# Side-chain swaps in a minibinder against the Cdc24 DH domain

A helical surface that mixes charged and aliphatic side chains poses a chemical problem: a binder must cover the hydrocarbon without stranding charges away from water or a partner. The site examined here, on the DH domain of Saccharomyces cerevisiae cell division control protein 24 (Cdc24), presented such a mixture to a 63-residue minibinder. Nothing was measured in the laboratory; every structure and effect was a computed prediction.

Target sequence: EYVKIIKEFVATERKYVHDLEILDKYRQQLLDSNLITSEELYMLFPNLGDAIDFQRRFLISLEINALVEPSKQRIGALFMHSKHFFKLYEPWSIGQNAAIEFLSSTLHKMRVDESQRFIINNKLELQSFLYKPVQRLCRYPLLVKELLAESSDDNNTKELEAALDISKNIARSINEN

Starting binder sequence: MDKEILEKLLELVRYYAKRYNPKKTKEVAREDLEFVEKSNGKRSKEFLEEYERRTLEIIKENQ

Structure prediction before any mutation:
């Protein structure tokens, strides 16, 4: 039902924010190790700080919705007011293949090995983290569609329909390759 | 409920206060409140006053 979908949305958003924070700790570890420069780290993790700030704000608003009755929830409005912030992810989607290629080439050349205690400790795990923004943003239209399918006269269906369109455009934009 | 929401927003203010100067912290705290009001509805005058007061306290504590 609708309430279960909201709880899933919150739980998975918390997980996504947590994963971004893990990635940011890794970024800082790489910077501190002097293995790659801040400019190279930007190529791997463009706008990561801004993305975390935005997603924490998005998560708070989503959590507030989970605290109120479905009749007072404004999930549609959340997407309507967020849509311009998702442009943060454009460099991420555009540069993803180059970032993976850089990772394969550069970390090998630097002889970074698994003997150091990094929070992310191998190439395949790091690659999986680099895909998490695409995976997350592509899930938003699925979650909104489920909410719309379970909505009742008490829900703001027009806002949810707008949110579905917005979330589909977000997913298409980040997945353009 | 309002107390729970207030505490969630103040968690973000504490995060900002450790990372940003006081001017920037006030700015992003205001942006967070505006975001919540646009997406979740207006907060009461009492809520807004308490949020402002607590935000300034957090900023002062982190100077």
């Amino acid at each position: 039902e609708y309430v279960k979908i909201i709880k899933e949305f919150v739980a998975t958003e918390r997980k996504y924010v947590h994963d971004l924070e893990i990635l940011d700790k890794y970024r800082q570890q790489l910077l501190d190790s002097n293995l790659i420069t801040s400019e190279e780290l930007y190529m791997l993790f463009p706008n990561l700080g801004d993305a975390i700030d935005f997603q924490r704000r998005f998560l708070i608003s989503l959590e507030i919705n989970a605290l109120v009755e479905p009749s007072k929830q404004r999930i549609g409005a959340l997407f309507m007011h967020s849509k311009h912030f998702f442009k943060l992810y454009e460099p991420w989607s555009i540069g993803q293949n180059a970032a993976i290629e850089f990772l394969s080439s550069t970390l090998h050349k630097m002889r970074v090995d698994e003997s150091q205690r990094f929070i992310i400790n191998n190439k395949l795990e790091l690659q999986s983290f680099l895909y998490k923004p695409v995976q997350r943003l592509c899930r938003y239209p699925l979650l909104v569609k489920e909410l719309l399918a379970e909505s009742s006269d008490d829900n703001n269906t027009k806002e949810l329909e707008a949110a579905l369109d917005i979330s589909k455009n977000i997913a298409r934009s980040i997945n353009e390759n | 409920m309002d107390k729970e929401i207030l505490e969630k927003l103040l968690e973000l203010v504490r995060y900002y206060a450790k990372r940003y100067n006081p001017k920037k912290t006030k700015e992003v705290a205001r942006e967070d409140l505006e975001f919540v009001e646009k997406s979740n509805g207006k907060r009461s005058k009492e809520f807004l006053e308490e949020y402002e007061r607590r935000t300034l306290e957090i900023i002062k504590e982190n100077q």

Each step made one swap in the incumbent, the best design up to that point.

## Step 1: F35S

Next to the starting design, the F35S variant was predicted to bind worse. On binder helix 2, F35 had rested against target F54, R57, S61, L78, S82 and F85. Serine gave no reliable model of the complex, plausibly because its small polar side chain could not cover this patch.

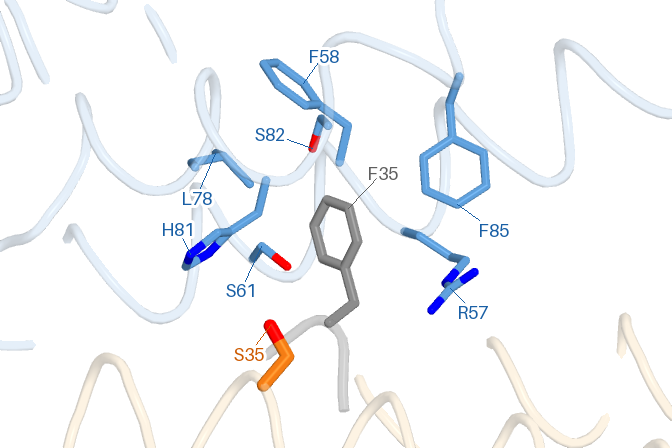
The F35S swap, with the old side chain in gray, the new one in orange, and target residues including R57, L78 and F85 in blue. Here and below, any dashes link polar atoms that lie close in one sampled model; the discussion ignores those that don't recur across predictions.

## Step 2: F35Q

With F35Q, the modelled association seemed to deteriorate. Glutamine exchanged the ring's packing for a hydrogen bond to target H81. Binder L9 and Y16 gained contact with target I64 and R57, respectively, while binder N40 left I64. These gains apparently did not repay the lost nonpolar surface.

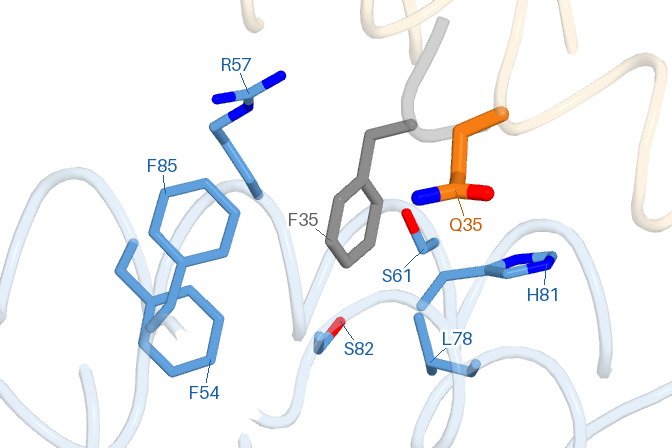
F35Q beside target F54, L78, H81 and F85.

## Step 3: E4Q

Versus the incumbent, E4Q was predicted to bind about equally well, and it was not kept. Both side chains lay against target L67 from binder helix 1, suggesting that this contact did not require a charge. Binder L9 gained packing with target I60, and binder N40 with target S61.

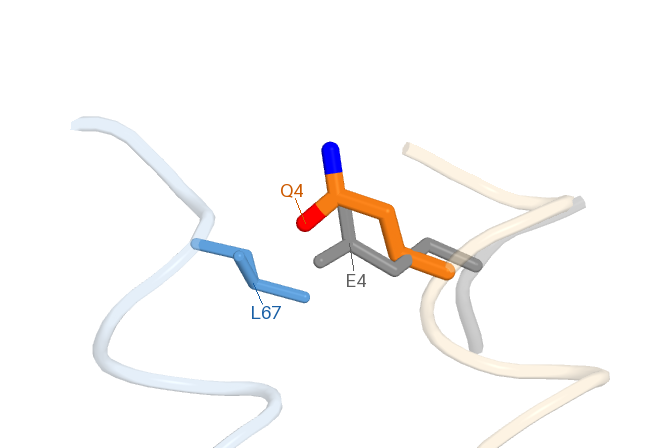
E4Q beside target L67.

## Step 4: F35H

The computed verdict on F35H was an impaired binder. Histidine retained a flat ring where phenylalanine had met target L78 and F85, but the variant could not be placed with confidence. A smaller, more polar ring was probably a poor substitute.

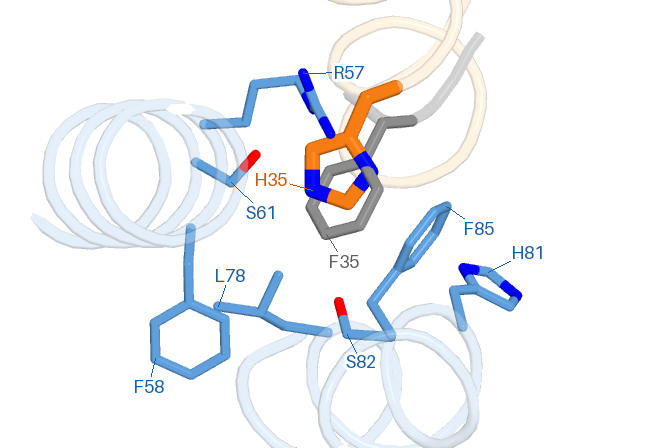
F35H with target F58, L78, H81 and F85.

## Step 5: F35E

Compared with the incumbent, the F35E variant was expected to bind worse. No dependable bound arrangement emerged, although target R57 offered a potential charge partner. Removing water from a carboxylate near the target's hydrophobic residues may have been too costly.

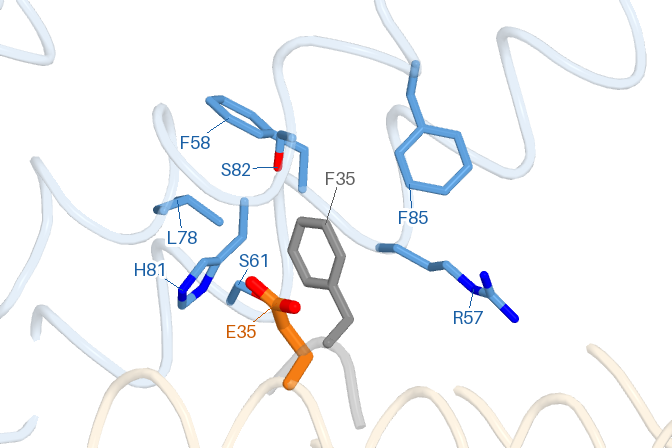
F35E with target R57, S61, L78 and F85.

## Step 6: F35Y

With F35Y, the predicted association appeared to weaken. Tyrosine added only a hydroxyl, yet the binding geometry became uncertain, suggesting little room for bulk or polarity at the ring's tip. The starting design remained the incumbent.

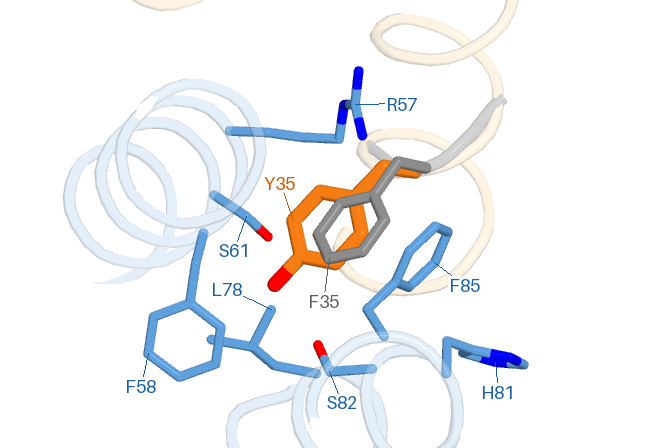
F35Y laid onto the earlier design's pose, near target F58, S82 and F85.

## Step 7: N40Y

Versus the incumbent, N40Y was predicted to bind far better, and it was carried forward. On binder helix 2, asparagine had touched target I64 and hydrogen-bonded to the backbone of target S61. Tyrosine spread across target I64, V68 and R74 and hydrogen-bonded to N65, so its broad ring and polar tip probably suited this mixed surface.

Binder K8 and L9 also gained packing with target I64, as did binder E11 with target I60. Binder F35 and K38 lost contact with target S61 and H81, respectively.

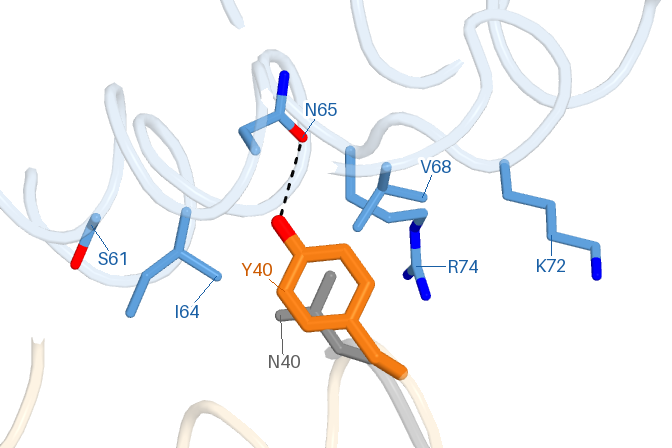
N40Y, with the old binder laid onto the new pose, among target I64, N65, V68 and R74.

## Step 8: Y40I

For Y40I, the predicted verdict was a severely impaired binder. Isoleucine touched target I64 and N65 but lost V68, R74 and the hydrogen bond. Binder E11, Y16 and S39 also lost contacts, while binder F35, V36 and K38 recovered earlier ones. Hydrophobicity without tyrosine's reach and hydroxyl seemed insufficient.

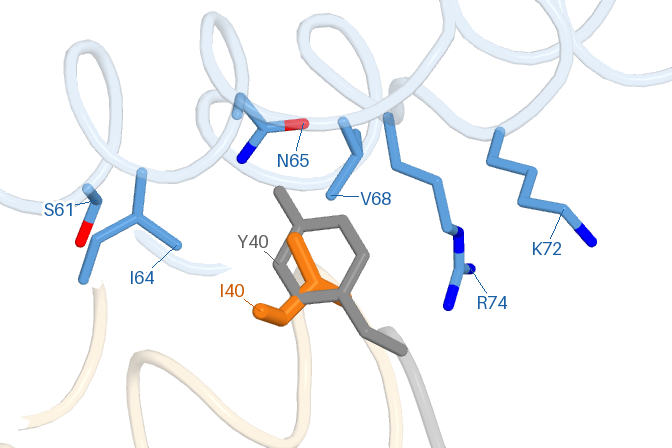
Y40I among target I64, N65, V68 and R74.

## Step 9: R19M

Next to the incumbent, the R19M variant was predicted to bind far worse. R19, on binder helix 1, had formed a salt bridge with target D53. Neutral methionine could not pair with that charge, but without a trustworthy model of the variant, the cause remained uncertain.

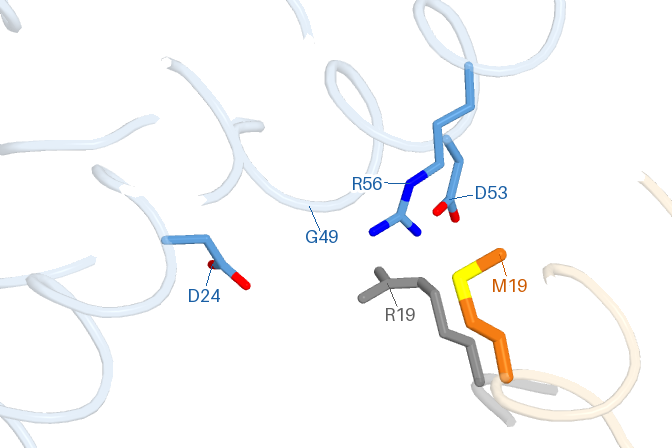
R19M with target D24, G49, D53 and R56.

## Step 10: E31G

With E31G, the computed association seemed to deteriorate sharply. E31, on binder helix 2, had formed a salt bridge with target R57, whereas glycine made no persistent contact. Both the lost ion pair and glycine's low helix propensity could have contributed.

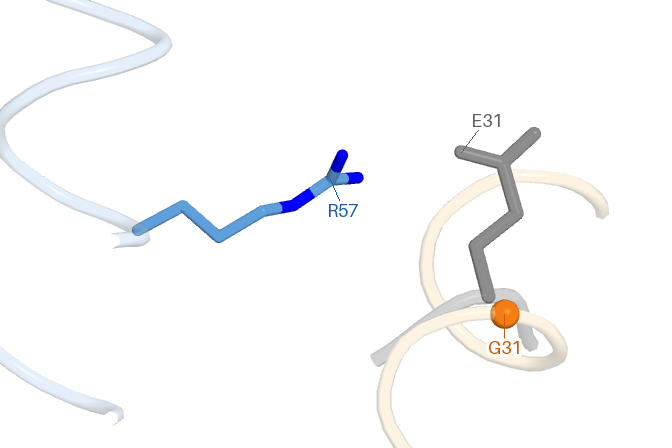
E31G opposite target R57.

## Step 11: E4V

Against the incumbent, E4V was modelled as binding far worse. Valine still met target L67, although binder E11 lost its packing with target I60. The contacts did little to explain so large an effect; β-branched valine may have suited the helix less than glutamate or glutamine.

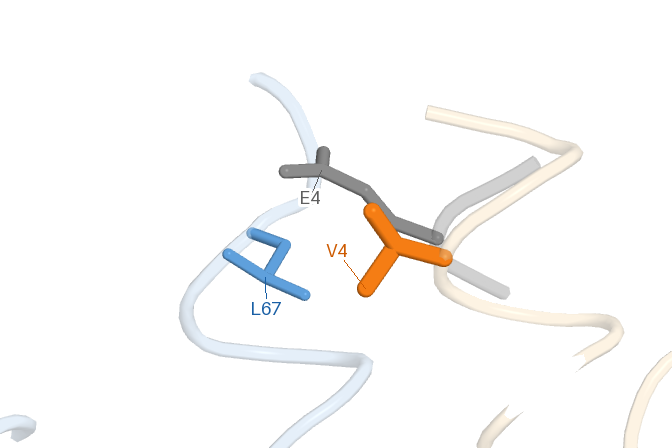
E4V next to target L67.

## Step 12: S39T

The computed verdict on S39T was an improved binder, which became the incumbent. Threonine preserved the hydrogen bond from the backbone of binder helix 2 to target R74 and added packing against that arginine. Its extra methyl group plausibly supplied the closer fit.

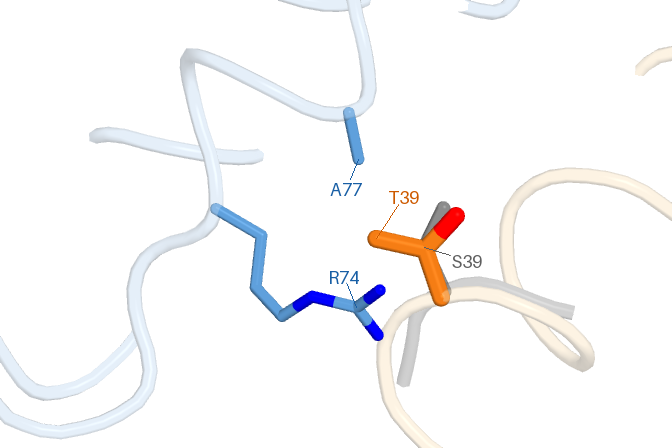
S39T with target R74 and A77.

## Step 13: I5M

Relative to the incumbent, the I5M variant was predicted to bind much worse. Both side chains contacted target I64 from binder helix 1, so the contacts left the loss unexplained. Flexible methionine may have been costlier to hold in place than compact isoleucine.

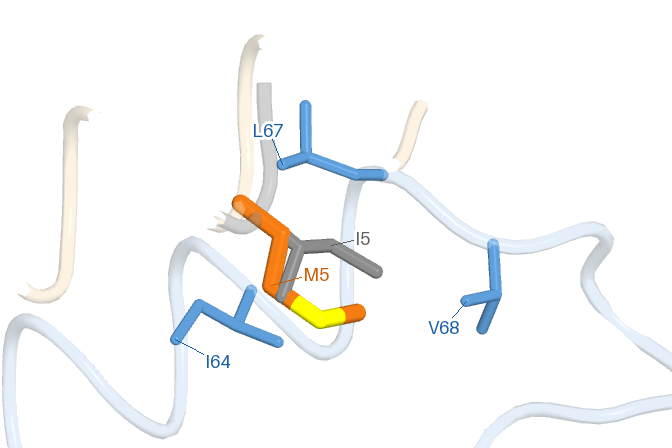
I5M facing target I64, L67 and V68.

## Step 14: Y40Q

With Y40Q, the modelled association appeared to decline. Tyrosine had engaged target I64, N65, V68 and R74, but glutamine retained only V68. The hydrogen bond to N65 disappeared, as did that from the binder T39 backbone to target R74. Together with Y40I, this suggested that neither polarity nor hydrophobicity alone could replace the phenolic ring.

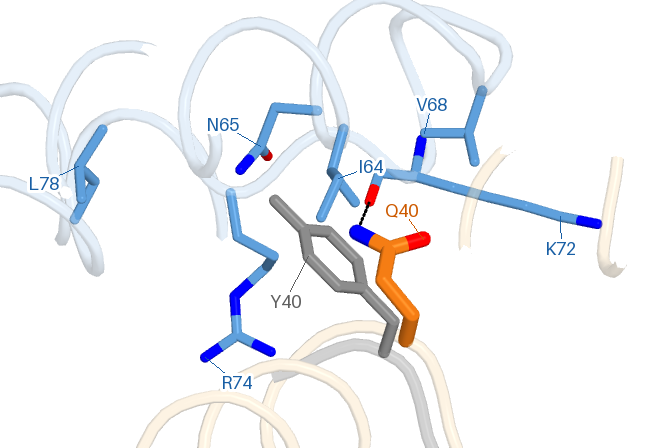
Y40Q among target I64, N65, V68 and R74.

## Step 15: Y16F

Versus the incumbent, Y16F was predicted to bind better, and it was retained. On binder helix 1, the ring gave up its hydrogen bond to target R57, kept its packing there and added contact with target D53. Binder Y20 also gained packing with D53, while binder R19 lost both its packing and its salt bridge there. Closer aromatic coverage may have outweighed the lost polar interactions, which also suggested that the salt bridge alone did not explain R19M.

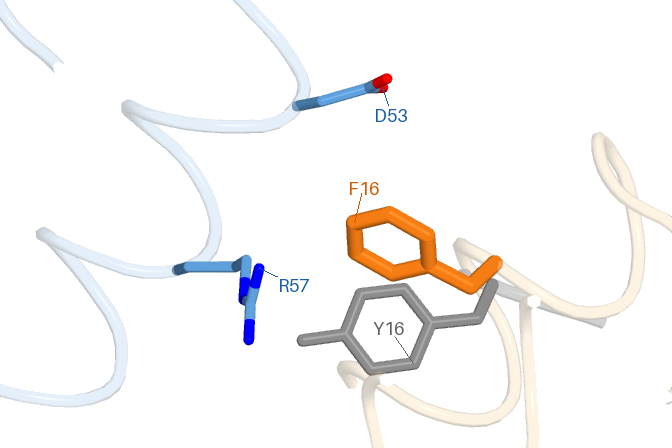
Y16F beside target D53 and R57.

## Step 16: Y20M

For Y20M, the predicted verdict was a roughly equivalent binder, and the incumbent stood. Y20, in a binder loop, had packed against and hydrogen-bonded to target D53, which methionine only grazed. The salt bridge from binder R19 to D53 returned, perhaps in compensation.

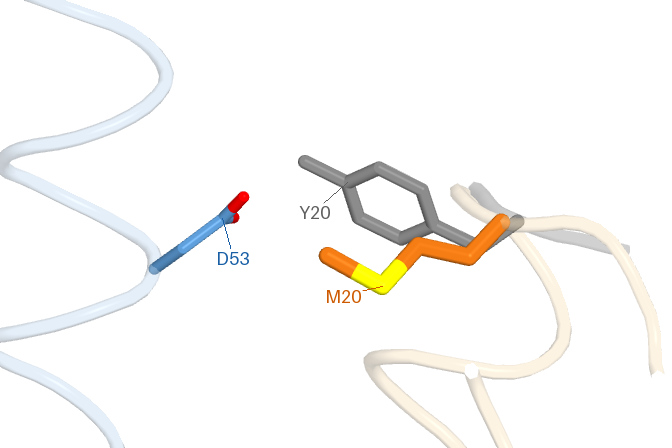
Y20M near target D53.

## N40Y, S39T and Y16F combined

The best design carried these three swaps. Its interface was modelled with confidence, and it was predicted to bind far better than the start.

Final binder sequence: MDKEILEKLLELVRYFAKRYNPKKTKEVAREDLEFVEKTYGKRSKEFLEEYERRTLEIIKENQ

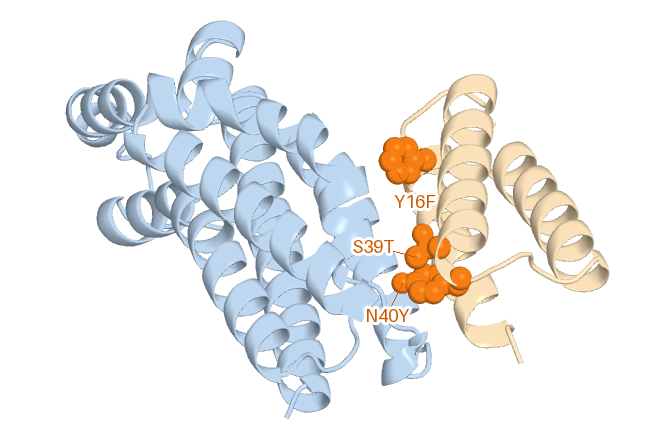
The whole final complex, with the target in pale blue, the binder in pale orange, and the side chains from Y16F, S39T and N40Y as orange spheres.

Overall, the predictions favored two distinct aromatics on binder helix 2. Position 40 called for tyrosine, covering target I64 and V68 and hydrogen-bonding to N65. Position 35, varied only in the starting design, called for phenylalanine, which finally lay against target A77, L78 and H81. The same helix was best served by threonine at 39 against target R74 and glutamate at 31, which joined binder D32 in pairing with target R57.

On binder helix 1, the predictions favored isoleucine at 5 against target I64, phenylalanine at 16 across target D53 and R57, and arginine at 19, although its final role was unclear. Binder position 4 tolerated glutamine, and loop position 20 tolerated methionine. The binder choices to avoid, by these predictions, were polar groups at 35, isoleucine or glutamine at 40, glycine at 31, valine at 4, and methionine at 5 or 19.